Reading a nanobody interface, one mutant at a time

The target is the bacterial UPF0235 protein Bind_3579: MLIDQAMADVEIAIRVTPKASANRIVVETAPDGSERLRIYVTTVPENGKANRDVLRLLAKHLDIPPSSLEIIRGSTGRDKIVRFSRD

The starting binder is a nanobody (VHH): EVQLVESGGGLVQAGGSLRLSCVASGITSKALWAAWYRQPPGNERDWVATIFKDNTKVADSVKGRFTVSRDNAKNTLYLQMNSLEPEDTATYYCWDHLRGIWGQGTLVTVSS

Predicted structure:
Amino acid sequence: MLIDQAMADVEIAIRVTPKASANRIVVETAPDGSERLRIYVTTVPENGKANRDVLRLLAKHLDIPPSSLEIIRGSTGRDKIVRFSRD
Amino acid sequence: EVQLVESGGGLVQAGGSLRLSCVASGITSKALWAAWYRQPPGNERDWVATIFKDNTKVADSVKGRFTVSRDNAKNTLYLQMNSLEPEDTATYYCWDHLRGIWGQGTLVTVSS
Repeated sequence: MLIDQAMADVEIAIRVTPKASANRIVVETAPDGSERLRIYVTTVPENGKANRDVLRLLAKHLDIPPSSLEIIRGSTGRDKIVRFSRD
Repeated sequence: EVQLVESGGGLVQAGGSLRLSCVASGITSKALWAAWYRQPPGNERDWVATIFKDNTKVADSVKGRFTVSRDNAKNTLYLQMNSLEPEDTATYYCWDHLRGIWGQGTLVTVSS
């Protein structure tokens, strides 16, 4: 058994719900421990604006720079993959 | 650098309770997206519980018996384990989801 400290980028699965009454993030965890973040934003869905607001909100909640986050899949859909780059 | 250190493990009789601690450094526990895993002897690590902000979730096998929480003043996450069973015997690990960092683990032994 080896405790692995990952140095690679991390991919975060998210689902965005626009036009919510408040900004918030909820973790959804499957029985096997796999996780997705459901991210509620108050903004209307406009591709560039909504994505920027989602990344800013996520970065705030994780206490990381927004520049460390990039949407790499699903930029126009509600189901997205975000890459966190700490290196 | 982020580090996680577990403590609070030990020997306990079935039906008993134990509280495990995971002290974080290099990141505030307030922002920590963390999970507890356990590895029974000779088995793979199993997910036990997750905490992020006000969101908590526990595995079905421990629901109603284990709770996860944090104390931000102490920068510490907790796993409260009640109604312990011999099947809960394992090394318990704290895990930082975002950075992929494990603690060193703390052994819990539940005797009948």

Residues are numbered sequentially along each chain, without an antibody numbering scheme. The site spans several target strands, a helix bearing H61 and L62, and loop residues I64 and R86. It is largely hydrophobic, with the acidic E35 among its polar features. At the start, binder W33 in CDR1 rests on target I12, L37 and L62, while CDR2 reaches from target T29 to H61, and CDR3 meets target L62, I64, F84 and R86.

All structures and outcomes here are computed, not measured, and real binding may differ. Each mutant carries swaps in the binder and is compared with the reference, the best design up to that point.

1. Does T28->K in CDR1 give better affinity than the starting design has? Result: Yes, better predicted affinity. The threonine only grazes target D63, and the lysine makes no lasting contact. Elsewhere, binder K57 gains a hydrogen bond to the backbone of target V27, so any benefit is probably indirect. This mutant becomes the reference.

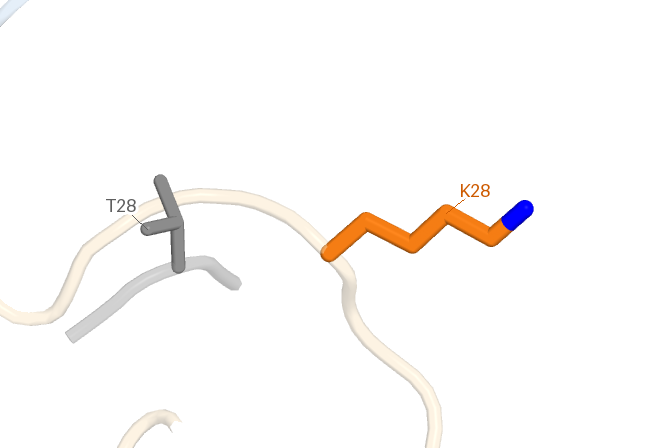
T28->K, with the old binder laid onto the new pose and no target residue near enough to draw; close-ups show old side chains gray, new ones orange and target residues blue. These views use one predicted model apiece and draw its polar contacts as dashes; the text counts only contacts that most of the models share.

2. Do K57->A and V58->Y in CDR2, with H97->Y in CDR3, improve complementarity? Result: No, predicted binding worsens. Alanine gives up the lysine's hydrogen bonds to target T29 and the V27 backbone. Position 58 stays out of steady contact, and tyrosine 97 packs and hydrogen-bonds against target E35 as histidine does. The lost bonds are a plausible cause, though three swaps share the result.

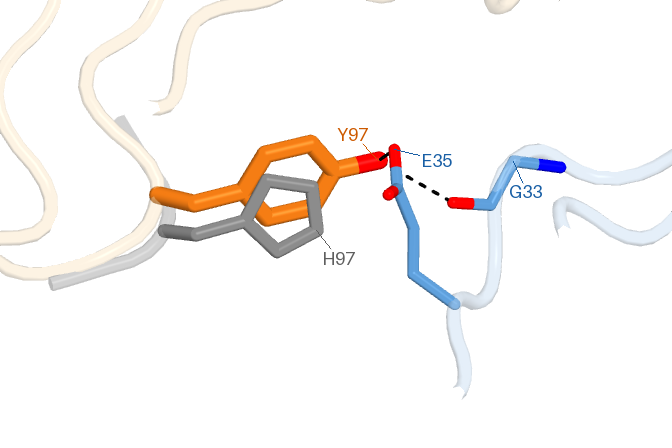
H97->Y beside target G33 and E35.

3. Is the CDR3 mutant L98->I better, worse or the same for binding? Result: Much worse, as modelled. Leucine lies against target L62 and F84, whereas the mutant yields no reliable docked structure. Isoleucine is equally hydrophobic but branches nearer the backbone, which suggests that shape matters at this patch.

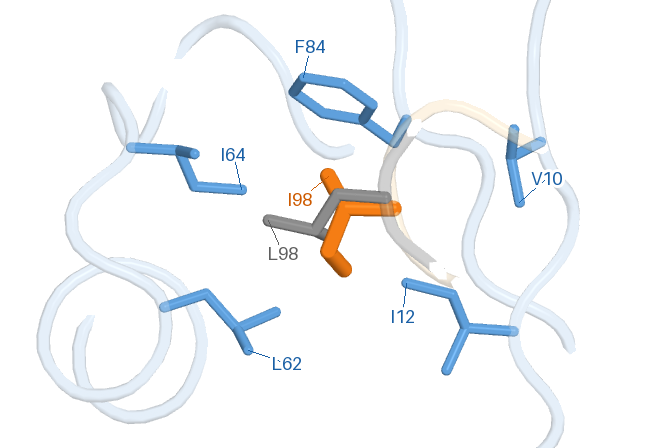
L98->I with target V10, I12, L62, I64 and F84.

4. Does K57->A alone show enhanced affinity over the reference? Result: No, predicted affinity is diminished. The hydrogen bonds to target V27 and T29 give way to a faint touch on T29, and binder I101 leaves target Q5. In this setting, a methyl group apparently cannot make up for the lysine's polar contacts.

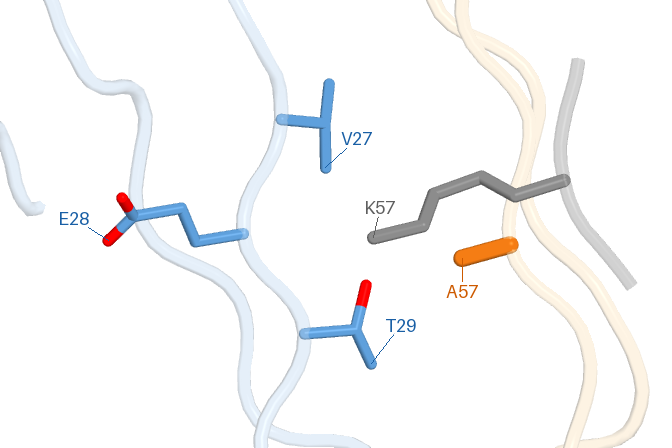
K57->A near target V27, E28 and T29.

5. Do F52->L and K57->A in CDR2, with R99->K in CDR3, give better affinity? Result: Yes, better computed affinity. Phenylalanine 52 touches target I25, V27, L37, H61 and L62, while leucine keeps only H61. The binder shifts, and alanine 57 now sits against target V27. Position 99 remains peripheral, near target R86. In the framework, binder Y37 trades a hydrogen bond to the target G33 backbone for one to E35, and W47 gains target S34.

Since K57->A loses on its own, its partners evidently matter, perhaps by letting the binder settle differently. No single swap can claim the gain, and all three join K28 in the new reference.

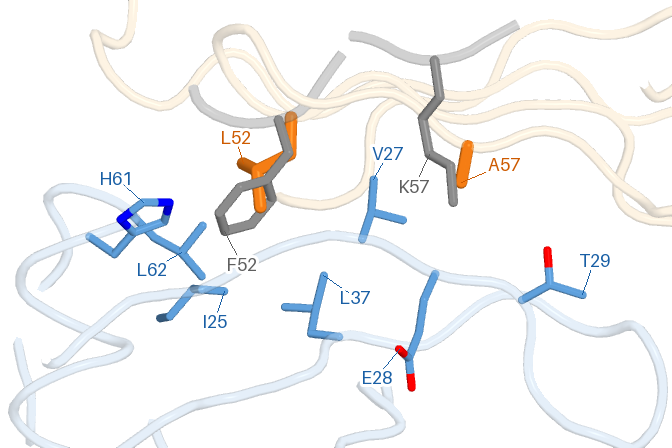
F52->L and K57->A among target I25, V27, E28, T29, L37, H61 and L62.

6. Does L52->S improve complementarity? Result: No, modelled binding worsens sharply. Leucine packs against target H61, but serine only brushes H61 and V27. The binder moves, losing the bond from its Y37 to target E35 and W47's packing on target S34 and E35. A small polar side chain probably leaves this mostly hydrophobic spot underfilled.

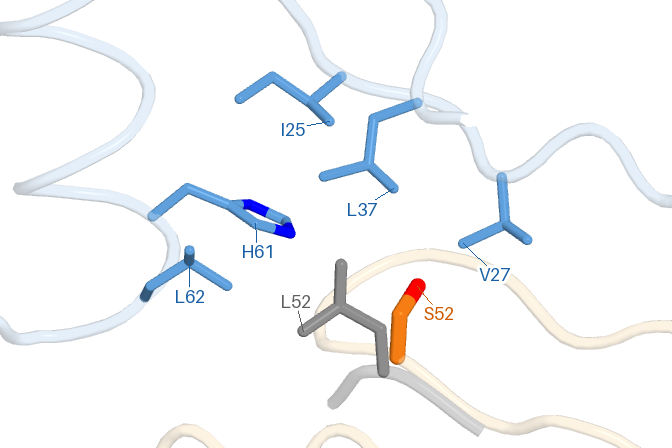
L52->S with target I25, V27, L37, H61 and L62.

7. Is the mutant with L52->I, T56->R and L98->P better, worse or the same? Result: Far worse in the prediction. Isoleucine 52 keeps target H61 and adds V27, which position 56 only skims either way. Proline 98, however, loosens the packing on target L62, I64 and F84, and binder K53 loses its hydrogen bond to the target H61 backbone. The short, rigid proline is a likely contributor, though it is not tested alone.

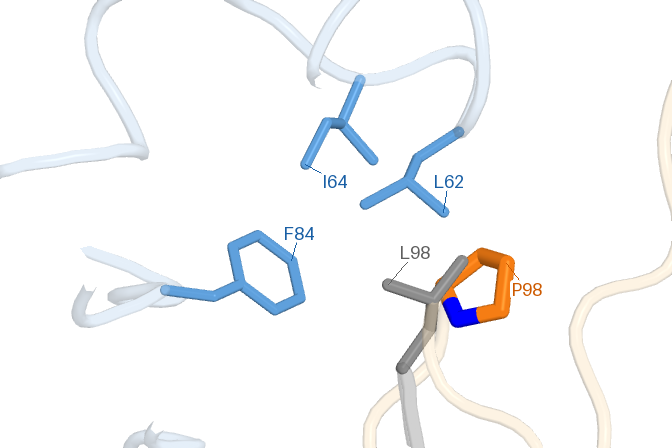
L98->P facing target L62, I64 and F84.

8. Does V58->Y alone show enhanced affinity? Result: No, predicted affinity is comparable. Both residues hydrogen-bond to target T29 through their own backbone, which presumably explains why the side chain matters little. Binder K99 adds a backbone bond to target R86 without clear benefit, and the reference keeps valine.

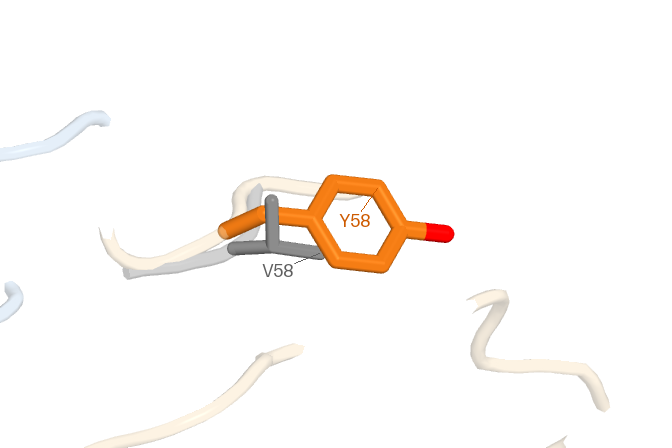
V58->Y, with no target residue near enough to draw.

9. Do S29->G and A35->P in CDR1, with A57->V, give better affinity? Result: No, far poorer predicted affinity. In the reference, serine 29 has no steady contact, alanine 35 grazes target E35, and alanine 57 lies against target V27. The mutant has no dependable placement. Proline might disrupt the binder's strand, or valine might crowd V27, but we cannot separate the causes.

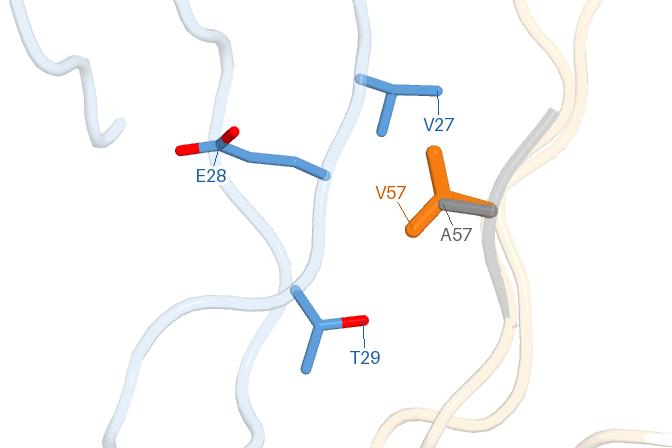
A57->V, laid onto the earlier design's pose, near target V27, E28 and T29.

10. Do S29->A, W33->L and V58->Y improve complementarity? Result: No, computed binding worsens greatly. Tryptophan 33 spans target I12, L37 and L62, and leucine no longer reaches I12. Binder L98 also loses target I64, and K53 its bond to target H61. Position 29 stays out of contact and V58->Y is neutral alone, so suspicion falls on the loss of the broad aromatic ring.

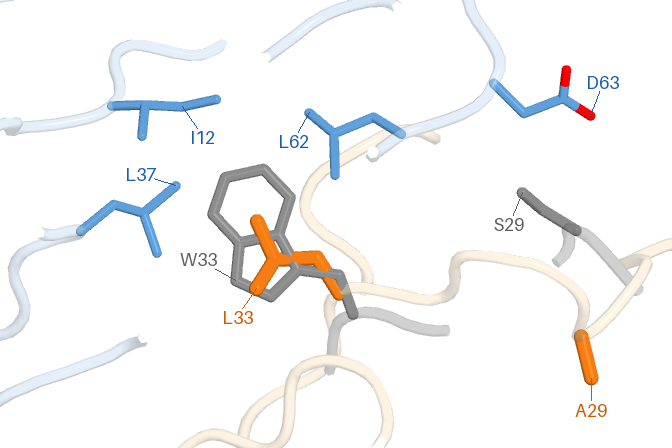
W33->L and S29->A with target I12, L37, L62 and D63.

11. Is the CDR1 mutant K30->R better, worse or the same? Result: About the same, as modelled. Lysine has no steady partner, while arginine forms a salt bridge with target D63. A charge pair at the rim may earn little because water competes for both partners. The swap is not kept.

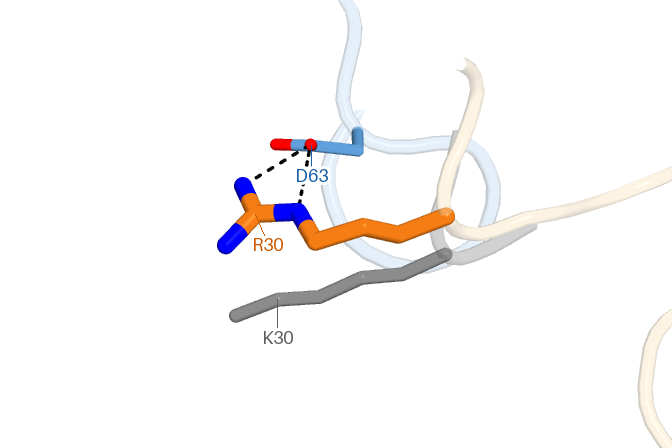
K30->R beside target D63.

12. Does the mutant with A31->L, L98->M and G100->S show enhanced affinity? Result: No, expected affinity is diminished. Position 31 stays clear of the target, methionine keeps target L62, I64 and F84, and serine 100 adds a hydrogen bond to target R86. Binder K53 does lose its bond to the target H61 backbone, but the contacts give no clear explanation.

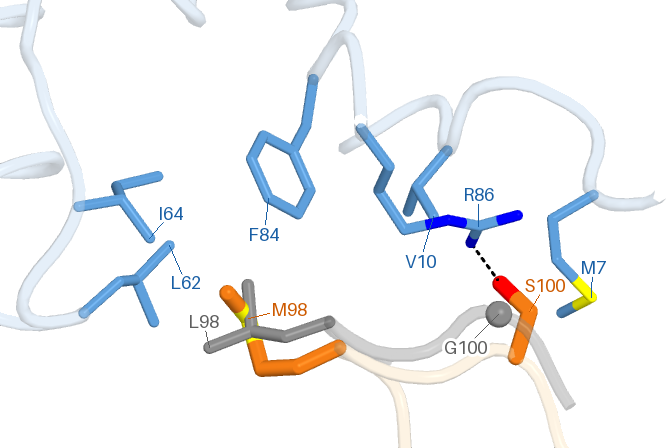
L98->M and G100->S with target M7, V10, L62, I64, F84 and R86.

13. Do S29->T, A35->L and I101->V give better affinity? Result: No, much poorer modelled affinity. Position 29 remains out of contact, and valine 101 loses isoleucine's packing on target M7. Leucine 35 now presses against target E35, while binder Y37 and H97 lose their hydrogen bonds to it, although W33 gains one. Hydrophobic bulk may be displacing the glutamate's partners, and the loss of M7 could add to the cost.

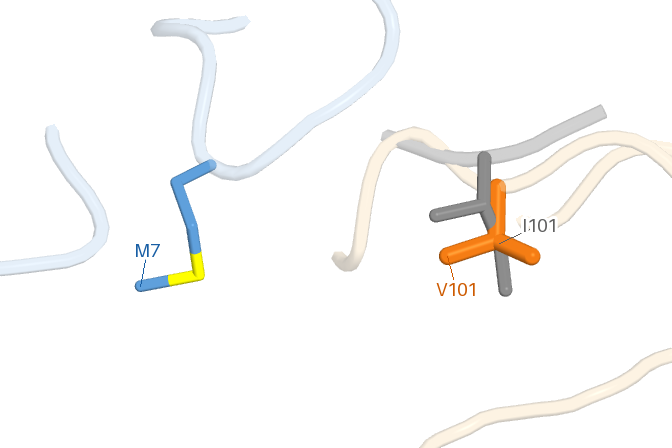
I101->V near target M7.

14. Do L52->N, A57->L and K99->F improve complementarity? Result: No, predicted binding worsens markedly. Asparagine 52 leaves target H61 for V27, leucine 57 reaches target V27 and E28, and phenylalanine 99 packs against target R86 and adds a backbone bond to it. But the binder shifts, its Y37 losing target E35 and its W47 losing target T29 and S34. The new contacts seem not to repay the lost framework contacts.

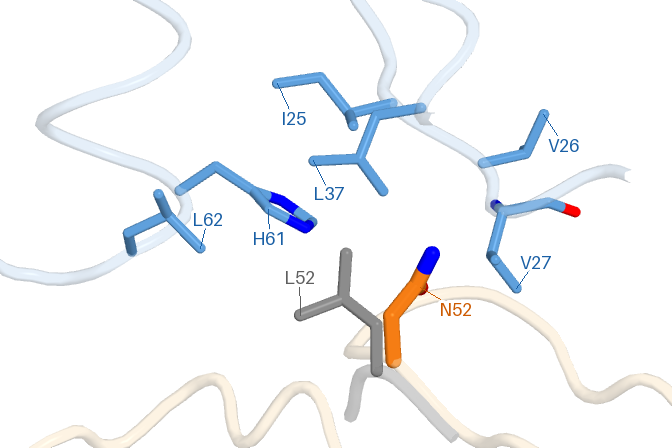
L52->N with target I25, V26, V27, L37, H61 and L62.

15. Is the CDR2 mutant K53->Y better, worse or the same? Result: Far worse, by computation. Both residues pack against target H61 and hydrogen-bond to its backbone, so local contacts do not explain the drop. Farther off, binder W33 replaces Y37 as a hydrogen-bond partner of target E35. Lysine's charge or flexibility may suit this end of the helix.

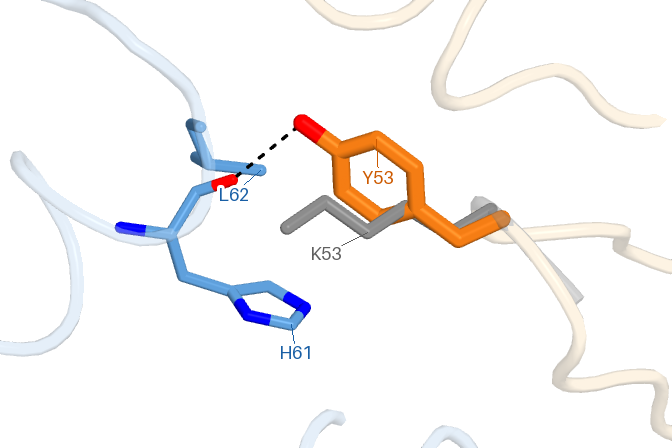
K53->Y beside target H61 and L62.

16. Does the mutant with L52->K, N55->Q and W95->Y show enhanced affinity? Result: No, predicted affinity is greatly diminished. In the reference, leucine 52 meets target H61, tryptophan 95 covers target V10, and asparagine 55 lies along target V26 and V27, bonding to the V27 backbone. No trustworthy complex emerges for the mutant. A charge near hydrophobic residues, an overlong amide or a smaller ring could each contribute.

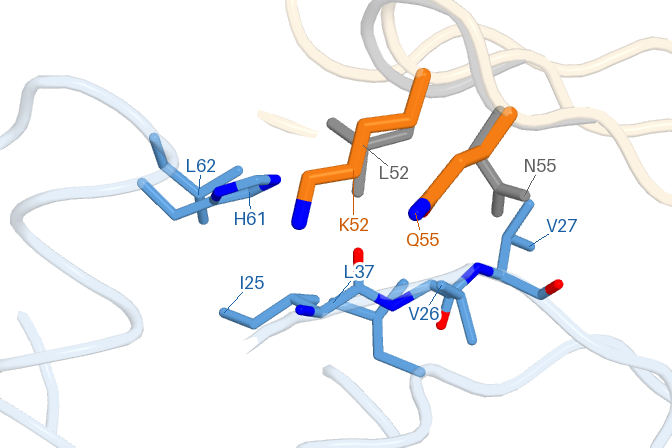
L52->K and N55->Q, laid onto the earlier design's pose, with target I25, V26, V27, L37, H61 and L62.

17. Do L52->I, K53->G and L98->M give better affinity? Result: No, far poorer computed affinity. Isoleucine 52 moves from target H61 to L37 and L62, and glycine 53 gives up both the packing and the hydrogen bond at H61. Methionine 98 keeps target L62 and F84 but not I64. Binder N55 also loses target V26 and its bond to V27, so a loosened CDR2 is a plausible cause.

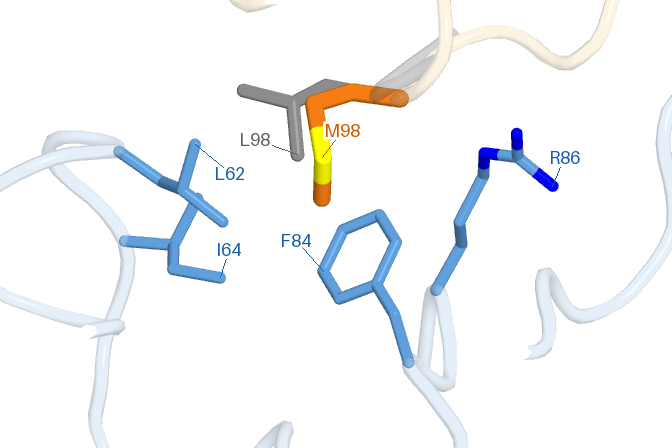
L98->M with target L62, I64, F84 and R86.

The best design overall is mutant 5, carrying T28->K, F52->L, K57->A and R99->K. It is predicted to bind far better than the start, and its interface is modelled with confidence.

Its sequence is: EVQLVESGGGLVQAGGSLRLSCVASGIKSKALWAAWYRQPPGNERDWVATILKDNTAVADSVKGRFTVSRDNAKNTLYLQMNSLEPEDTATYYCWDHLKGIWGQGTLVTVSS

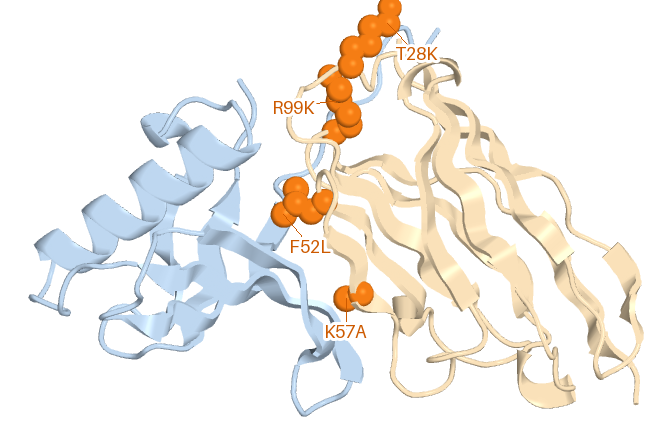
The final complex, with the target pale blue, the binder pale orange and side chains that differ from the start as orange spheres.

What, then, does this target want? The predictions favor hydrophobic side chains of particular shapes: tryptophan at binder position 33 over target I12, L37 and L62, and leucine at 98 against target L62, I64 and F84. Binder W95 and I101 extend this cover to target V10 and M7, though neither is tested alone.

In CDR2, they favor leucine at 52 and lysine at 53 on target H61, with asparagine 55 bonded to the target V27 backbone. Alanine at 57 is favored only in company with L52 and K99. Target E35 is ringed by hydrogen bonds from binder Y37, W47, T50 and H97, an arrangement worth preserving. Lysine at 28 helps without steady contact, while positions 30 and 58 tolerate the swaps tried.

The predictions argue against isoleucine at 98, serine at 52 and tyrosine at 53, and less directly against shrinking W33, enlarging A35 or putting proline at 98. They also caution against trusting an added contact, since several mutants gain one and fare no better.